Antibody Recognition of Ribosomal Protein eL18

The target is large ribosomal subunit protein eL18 from Methanopyrus kandleri: MTWAPTGPTNVELRKLIRDLKKAACEYNAPVWRDVAERLSRPRRQRAEVNVGKLDGLARRGVIQEEETVLVPGKVLGDGVITQPLRVAAWRFSRTARMKIEAAGGECLTIRELLEENPEGSYIRIIE

The starting antibody Fv, with its heavy chain (HC) and light chain (LC) each numbered sequentially: VH: QVQLQESGPGLVKPSETLSLTCTVSGFSQPFYPGHWVRQAPGKGLEWLGVITIVGWTEYNTPFTSRLTISVDTSKNQFSLKLSSVTAADTAVYYCAREYSRYFDHWGQGTLVTVSS VL: EIVLTQSPDFQSVTPKEKVTITCRASQSVIYFLHWYQQKPDQSPKLLIKHASILVSGIPSRFSGSGSGTDFTLTINSLEAEDAATYYCQQSRRRRVTFGQGTKLEIK

Structure prediction before any mutation:
């Protein structure tokens, strides 16, 4: 048996990965293929990003105001966030969601972002 | 159900400061940015500025020297002060709540007249 | 500053007809374009968010389309209660702007 038919065991994650690959082809949007590949990694190798890092990147101008941040993994609550950011991720800790929303930002699932912005424009992947 | 209500004086003398408060009510809420928008009689909508619960603000460029927006989280209120007013500042003033970059709830508006 | 220009400024319309209002942005707003209805002496009411998504509770005769710089609000079978002024609004930038408005009246 080769490696190929196995991947993430979570049904919803597998459906998301499939839909991202499909959207990458349909909309000629390589960002969705990139996200799908990152989410296909073993759970321990997926991104875990604290809100403090996102805030630092935004304050330094790395994240532009029209961009949506995409974390292909989990956003965690350590640090301070001082400005509104639109953040999409597979998961958010409760603390991360509270901090992002309190600063006037938005927490999206990756599926919600795909439905809103299928062409994948102005997405900044952070891990 | 979220509700917004503007309050403050309806008449302000020229050169003085216009001051309004928006009170937000409703269950379990107020992590959303608060906006001020005005509408001169017979004219269109003009965005003034925004504040978040953490005190982050952005102002429309013509107003940056005259406008201050503040928040009082203990009262679920945010406020507007516009200094050095003239007759051109006569308008209906609305507060609005932002969600996902659109305004999903608006106050009823309050008319402020600048007159001697 | 991103300028939004609506067309037409004013239109007198017959009930049951299809009405189209356009909004053109001076630079791309991607999909961050929203439509509001304002009846006389009332506050604005959100109709369409993110260019094309109908807000819950808004009649299905309203629809929105477009991306980038050219957007359209359509009322597929106008009703008398739709007499109002309509505004587009962009939020690609944190400094929000509105179109100048389109007033619809019933013949």
């Amino acid at each position: 048996m080769t490696w190929a038919p196995t991947g993430p065991t979570n049904v919803e994650l597998r459906k998301l990965i499939r839909d991202l690959k499909k959207a990458a082809c349909e909309y000629n949007a390589p960002v969705w293929r990139d996200v799908a590949e990152r989410l296909s990694r073993p759970r321990r190798q997926r991104a875990e990003v604290n809100v403090g890092k996102l805030d630092g990147l935004a304050r330094r101008g790395v994240i532009q105001e029209e961009e949506t941040v995409l974390v292909p993994g989990k956003v965690l609550g350590d640090g301070v966030i001082t400005q509104p950011l639109r953040v999409a991720a597979w998961r958010f800790s409760r603390t991360a969601r509270m901090k992002i929303e309190a600063a006037g930002g938005e927490c999206l699932t990756i599926r919600e972002l795909l439905e809103e912005n299928p062409e994948g424009s102005y997405i900044r992947i952070i891990e | 159900q979220v509700q917004l209500q503007e309050s403050g004086p309806g008449l302000v003398k020229p050169s003085e400061t216009l001051s309004l408060t928006c009170t937000v009510s409703g269950f379990s809420q107020p992590f959303y940015p608060g906006h001020w928008v005005r509408q001169a009689p017979g004219k269109g909508l003009e965005w003034l500025g925004v504040i978040t619960i953490v005190g982050w603000t952005e102002y429309n460029t013509p107003f940056t020297s005259r406008l201050t927006i503040s928040v009082d989280t203990s009262k679920n209120q945010f406020s507007l002060k516009l200094s050095s007013v003239t007759a051109a500042d006569t308008a209906v003033y609305y507060c609005a709540r932002e969600y996902s970059r659109y305004f999903d709830h608006w106050g009823q508006g309050t008319l402020v007249t600048v007159s001697s | 500053e991103i300028v939004l220009t609506q067309s037409p400024d004013f239109q007198s319309v017959t009930p049951k007809e299809k009405v189209t209002i356009t909004c053109r942005a001076s630079q791309s707003v991607i999909y961050f374009l929203h439509w509001y209805q304002q009846k006389p002496d009332q506050s604005p009411k959100l109709l369409i968010k993110h260019a094309s998504i109908l807000v819950s509770g808004i009649p299905s005769r309203f629809s929105g389309s477009g991306s980038g710089t050219d957007f359209t609000l359509t009322i597929n079978s106008l009703e008398a209660e739709d007499a109002a002024t309509y505004y587009c609004q962009q939020s690609r930038r944190r400094r929000v702007t509105f179109g100048q408005g389109t007033k619809l009246e019933i013949k």

All structures here are modeled, and every effect on binding is a computed estimate that has not been tested experimentally.

1. LC Y31Q replaces a tyrosine that hydrogen-bonds to target Glu116 and lies against both it and Asn117. The edit is predicted to impair binding severely and is dropped. Glutamine still touches Asn117 but loses Glu116, suggesting that the ring provides both a broad contact surface and the reach to place a hydroxyl beside the carboxylate.

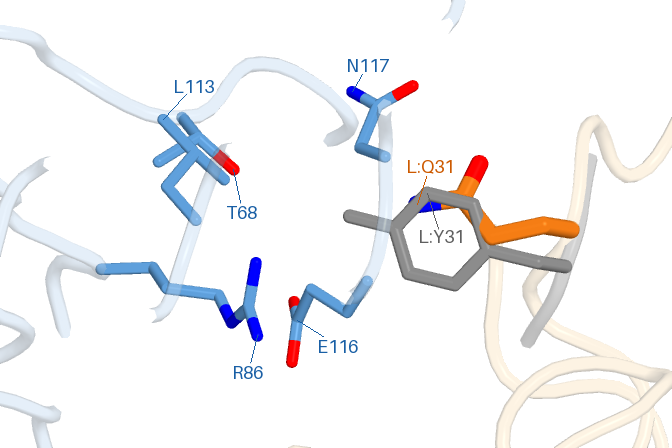
LC Y31Q is shown with the old side chain in gray, the new one in orange and target residues, including Glu116 and Asn117, in blue. Here and below, any dashes link polar atoms that lie close in one sampled model; only those that persist from model to model count as bonds in the text.

2. HC T52N/LC R92N changes a threonine resting against target Ala103 and Gly104, and an arginine salt-bridged to target Glu66. The pair is computed to be unfavorable and is not kept. The antibody shifts, with HC Asn52 hydrogen-bonding to the backbone of target Glu101 and LC Asn92 finding no lasting partner. This trial alone cannot assign the cost to either edit.

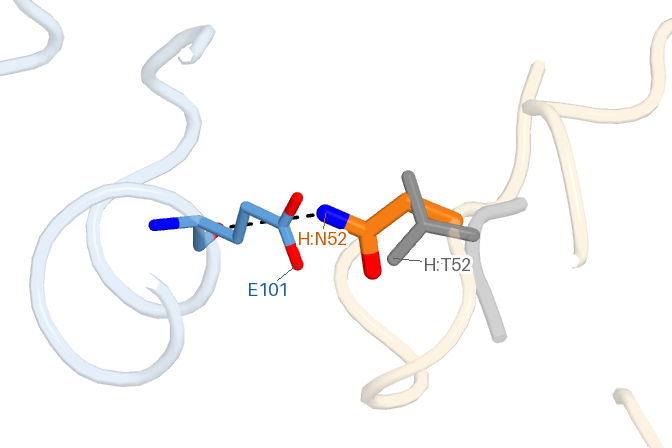
HC T52N appears beside target Glu101, with the old binder superimposed on the new pose.

3. LC R92L exchanges the same arginine, the partner of target Glu66, for a hydrophobic residue. Predicted binding is essentially unchanged, and arginine stays. Leucine maintains contact with Glu66 without pairing with its charge, so the salt bridge itself probably contributes little.

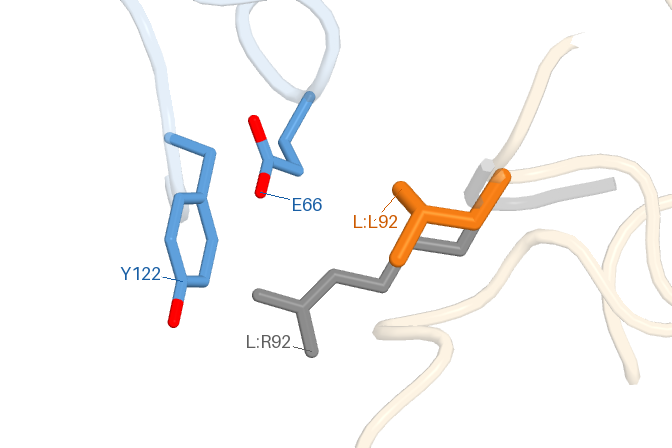
LC R92L is drawn with target Glu66 and Tyr122.

4. HC W56M removes an indole that lies against target Gln83 and Pro84. The edit is computed to be about neutral and is not adopted. In a shifted pose, methionine only grazes target Ala102 and Gly104, while HC Ile53 and Val54 meet target Glu101 and Ala102, respectively. The loop may compensate by trading one set of contacts for another.

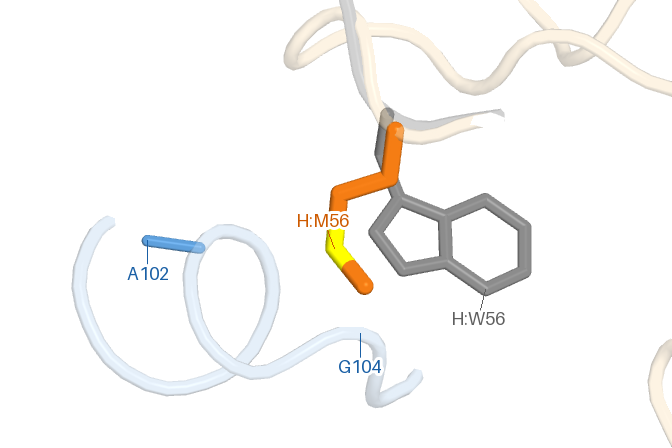
HC W56M appears near target Ala102 and Gly104, with the old binder superimposed on the new pose.

5. HC T52N/S100T alters the threonine beside target Ala103 and Gly104, together with a serine hydrogen-bonded to target Glu106. This variant is predicted to bind more weakly and is discarded. HC Asn52 bonds to the Ala103 backbone, while HC Thr100 touches Glu106 without a hydrogen bond. That loss, and the departure of HC Trp56 from target Gln83 and Pro84, may outweigh the gains.

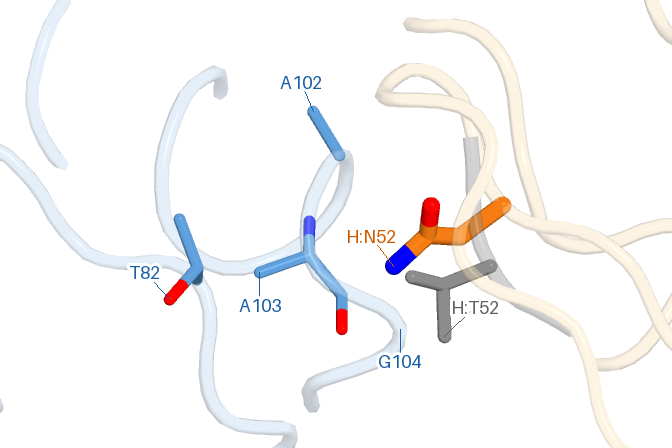
HC T52N is shown among target Thr82, Ala102, Ala103 and Gly104.

6. HC R101E reverses the charge of an arginine that hydrogen-bonds to the backbone of target Glu65 and touches the likewise positive target Arg86. The reversal is predicted to impair binding, so arginine remains. Glutamate scarcely reaches Arg86 and gives up the backbone bond. Arginine's length and donor groups seem to matter more than relief of the nearby repulsion.

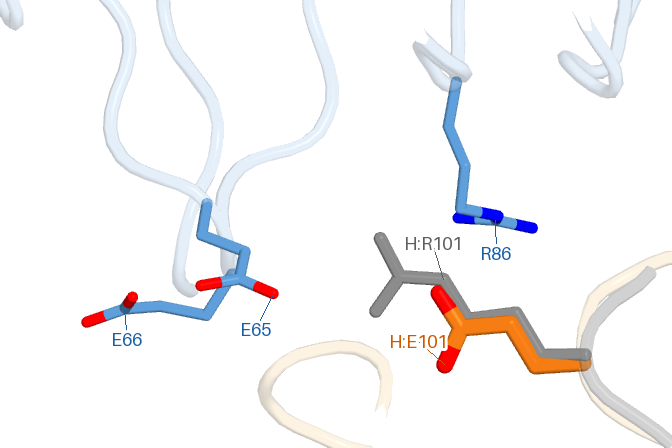
HC R101E is drawn with target Glu65, Glu66 and Arg86.

7. LC I30V trims an isoleucine in contact with target Tyr122. Computed binding hardly changes, and the edit is left out. Valine still meets the aromatic ring, which suggests that the extra carbon is dispensable.

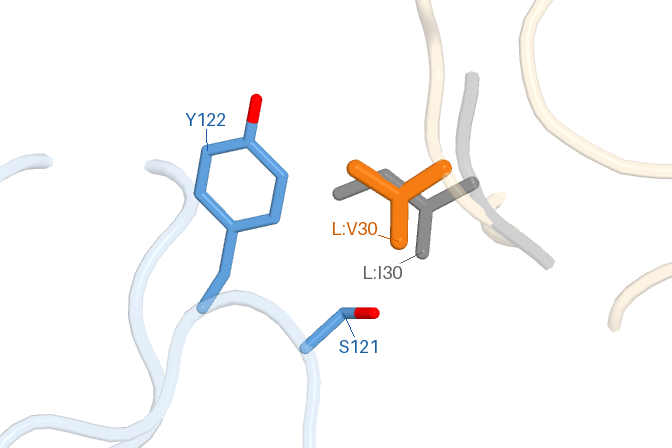
LC I30V appears beside target Ser121 and Tyr122.

8. HC T52N, now alone, replaces the threonine lying against target Ala103 and Gly104. It is predicted to improve binding and gives the best design so far. The pose shifts: asparagine hydrogen-bonds to the backbone of target Glu101, HC Val54 settles against Glu101 and Ala102, and HC Trp56 meets Gly104. The amide plausibly anchors a better seating of the loop. The losses in trials 2 and 5 thus appear to depend on the accompanying edits.

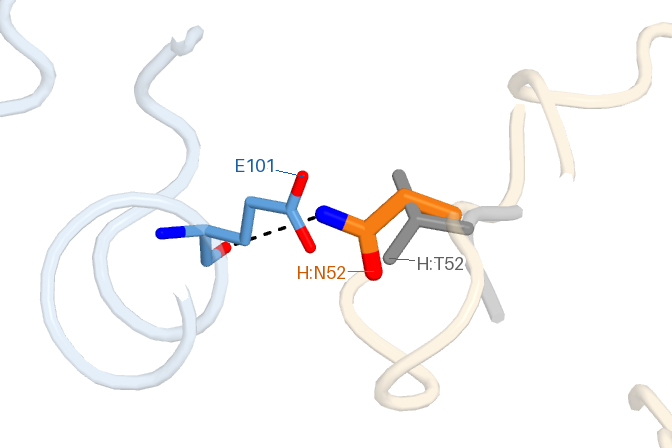
HC T52N is shown with target Glu101, the old binder overlaid on the new pose.

9. HC P33R/LC R92N replaces a proline that now has no persistent target contact and an arginine that still touches target Glu66, though without its salt bridge. The combination is computed to be favorable, and both edits are carried forward. HC Arg33 hydrogen-bonds to the backbone of target Gly104 and Gly105 and lies along Glu106, whereas LC Asn92 makes no stable contact. Arginine's long reach to exposed backbone is a plausible source of the gain, but the two edits are not separated here.

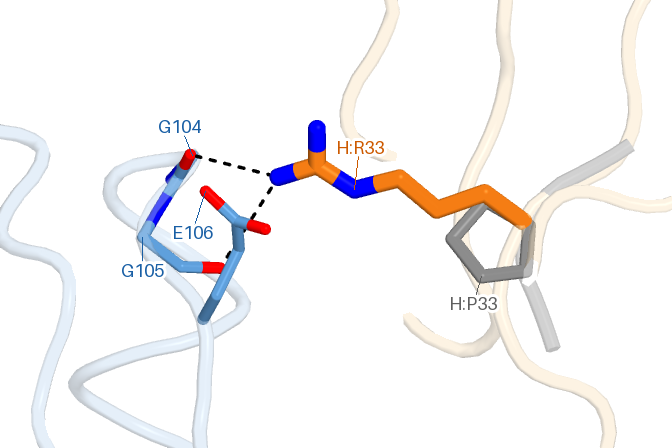
HC P33R is drawn with target Gly104, Gly105 and Glu106.

10. HC V54K/S100E puts charges in place of a valine touching target Glu101 and Ala102 and a serine now hydrogen-bonded to target Glu116. The variant is predicted to bind far more weakly and is dropped. The antibody adopts a different pose, with HC Lys54 against target Tyr27 and Pro118 and HC Glu100 disengaged. Repulsion from Glu116 or loss of the compact valine contact could be responsible.

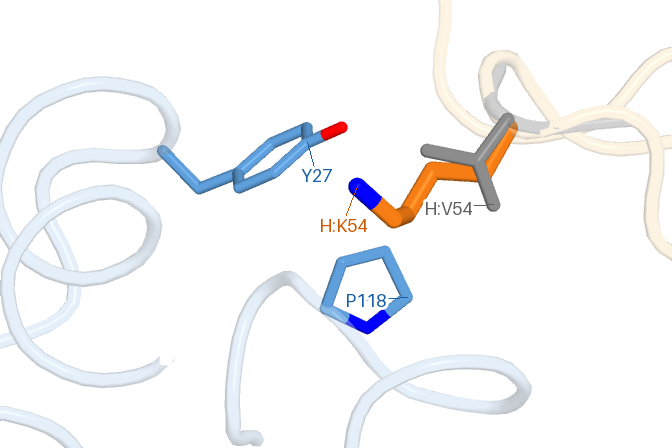
HC V54K appears near target Tyr27 and Pro118, with the old binder superimposed on the new pose.

11. HC N52Y substitutes a large ring for the amide bonded to the backbone of target Glu101. The predicted effect is negligible, and asparagine is retained. Tyrosine touches target Glu101 and Gly104 and hydrogen-bonds to the backbone of Gly104 and Gly105, while HC Arg33 loses its bonds to those same glycines. One residue apparently takes over another's role for no net gain.

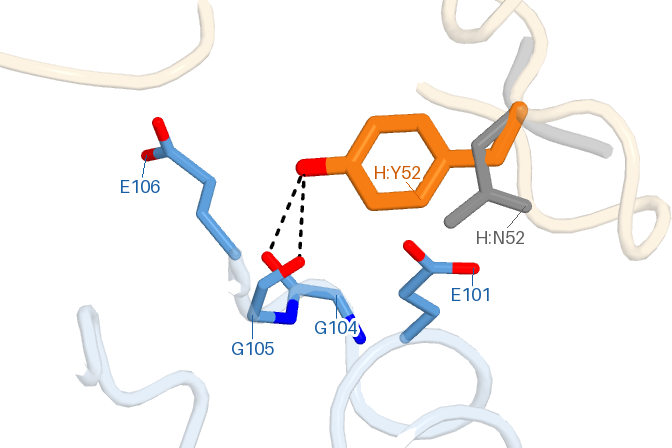
HC N52Y is shown among target Glu101, Gly104, Gly105 and Glu106.

12. LC I30L moves the branch point of a side chain touching target Glu66 and Tyr122. This variant is predicted to bind about as tightly as the best design so far and is not kept. Leucine preserves both contacts. As with valine earlier, the exact aliphatic shape seems unimportant.

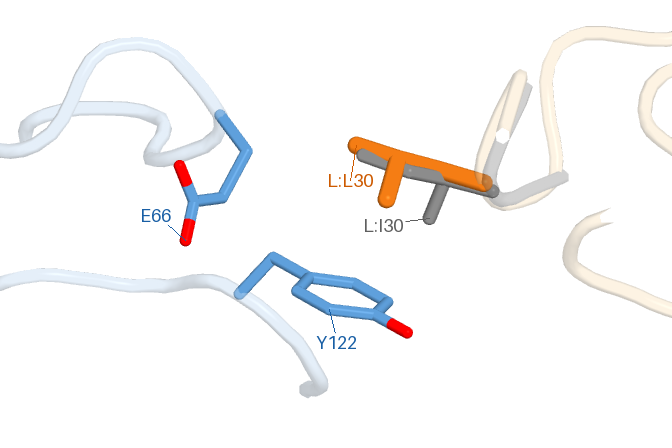
LC I30L appears with target Glu66 and Tyr122.

13. HC R33L/V54Y removes the arginine bonded to target Gly104 and Gly105 and enlarges the valine beside target Glu101 and Ala102. Together the edits are computed to be strongly unfavorable, and neither is adopted. In a different pose, HC Leu33 merely touches Gly104, and HC Tyr54 meets target Thr82 and Ala103. Lost hydrogen bonds and added bulk may both contribute.

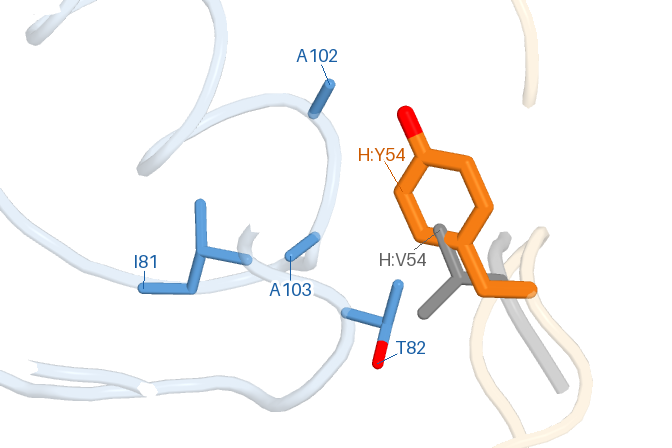
HC V54Y is drawn near target Thr82 and Ala103, with the old binder overlaid on the new pose.

14. LC I53K places a positive charge where isoleucine rests against target Glu116. Predicted binding stays about level, so isoleucine remains. Lysine hydrogen-bonds to the backbone of target Glu115 and Glu116 instead of pairing with their carboxylates. These bonds may do little more than replace those made with water.

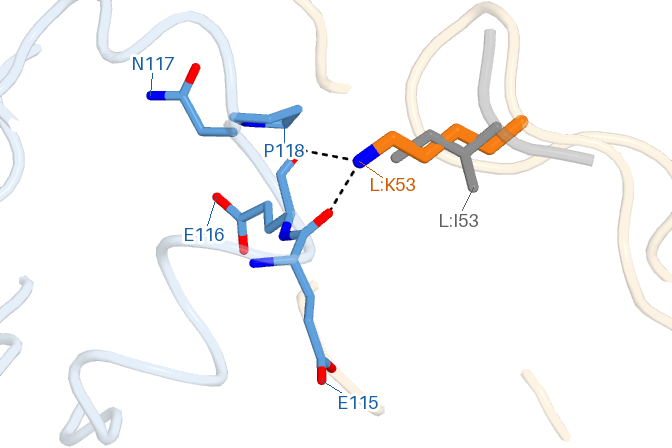
LC I53K is shown alongside target Glu115, Glu116, Asn117 and Pro118.

15. HC R33L by itself replaces the arginine that bonds to the backbone of target Gly104 and Gly105 and touches Glu106. It is predicted to impair binding and is discarded. Leucine contacts target Pro84 and Gly104 in a shifted pose, and HC Asn52 and Val54 lose their hold on target Glu101. Arginine therefore appears to help position the neighboring loop as well as making its own contacts.

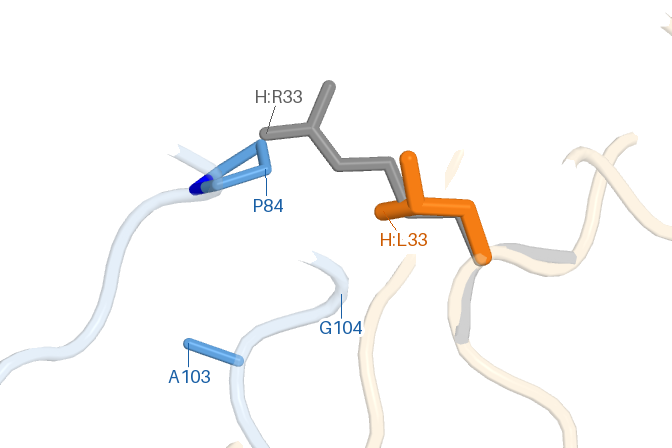
HC R33L appears with target Pro84, Ala103 and Gly104, the old binder superimposed on the new pose.

16. HC S100T adds a methyl group to the serine hydrogen-bonded to target Glu116. The edit is computed to be slightly favorable and joins the best design so far. Threonine only brushes target Arg86, Leu108 and Glu116, so the contacts do not explain the small gain. The same edit belonged to an unfavorable pair in trial 5, suggesting that its effect depends on the surrounding sequence and pose.

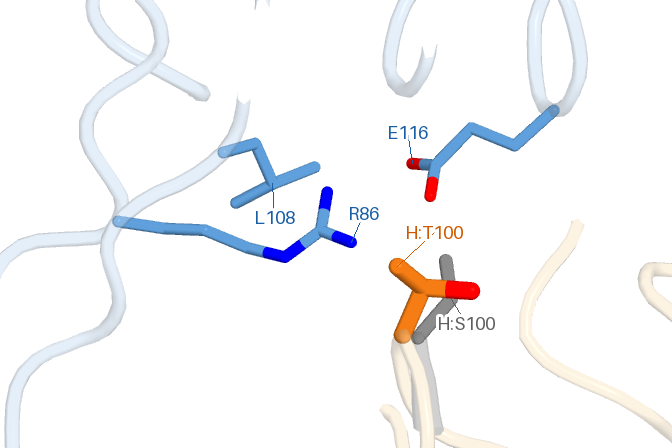
HC S100T is drawn with target Arg86, Leu108 and Glu116.

17. HC R33K keeps the positive charge of the arginine that bonds to target Gly104 and Gly105 and lies along Glu106. The exchange is computed to be roughly neutral, and arginine stays. Lysine gives up the backbone bonds but forms a salt bridge with Glu106. Set beside the leucine result, this suggests that a long, basic side chain can serve here in either way.

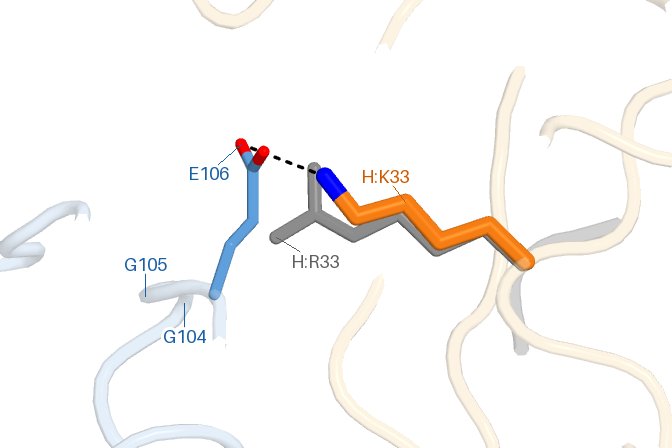
HC R33K is shown beside target Gly104, Gly105 and Glu106.

18. LC F32S removes an aromatic ring lying against target Arg86. Little change in binding is predicted, and the edit is not carried forward. Serine has no lasting contact, but LC His50 gains a hydrogen bond to target Glu116, and LC Arg93 gains one to the backbone of target Glu65. Either the ring contributes little or these adjustments offset its loss.

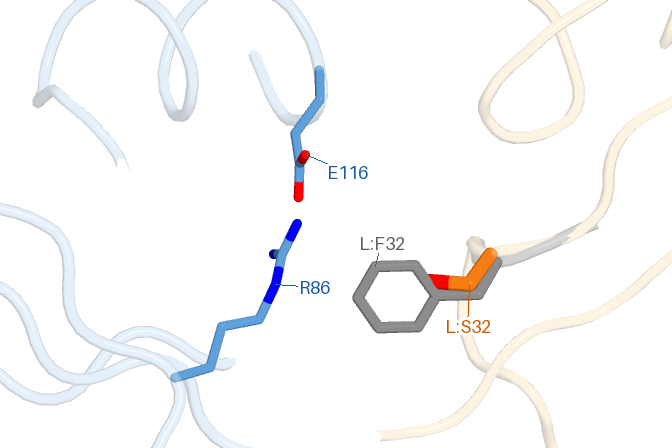
LC F32S appears with target Arg86 and Glu116.

The best design overall carries HC P33R/T52N/S100T and LC R92N. Its interface is modeled with confidence, and it is predicted to bind far more tightly than the starting antibody.

Its sequence is: VH: QVQLQESGPGLVKPSETLSLTCTVSGFSQPFYRGHWVRQAPGKGLEWLGVINIVGWTEYNTPFTSRLTISVDTSKNQFSLKLSSVTAADTAVYYCAREYTRYFDHWGQGTLVTVSS VL: EIVLTQSPDFQSVTPKEKVTITCRASQSVIYFLHWYQQKPDQSPKLLIKHASILVSGIPSRFSGSGSGTDFTLTINSLEAEDAATYYCQQSNRRRVTFGQGTKLEIK

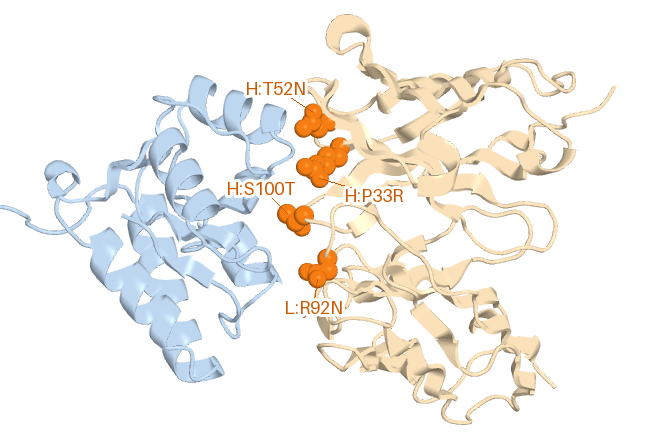
The whole final complex shows the target in pale blue and the binder in pale orange, with side chains that differ from the start as orange spheres.

Against this target, the predictions favor polar side chains that reach the backbone from target Glu101 to Gly105. Asparagine at HC 52 bonds to this stretch, and tyrosine does about as well. HC 33 favors arginine or lysine over leucine, beside the acidic target Glu106. HC Val54 supplies a compact contact with target Glu101 and Ala102; lysine and tyrosine there accompany large predicted losses, though only in paired edits.

Elsewhere, the predictions favor keeping LC Tyr31 against target Glu116 and Asn117, and keeping HC Arg101, which ends up salt-bridged to target Glu106. HC 100 suits a small, uncharged residue, with threonine slightly ahead of serine only in the later background. LC 30, 32 and 53 and HC 56 tolerate the replacements tried, and a salt bridge from LC 92 appears dispensable. The changes to avoid are glutamine in place of the LC 31 ring, leucine at HC 33, and glutamate at HC 101, and possibly at HC 100, facing this largely acidic surface.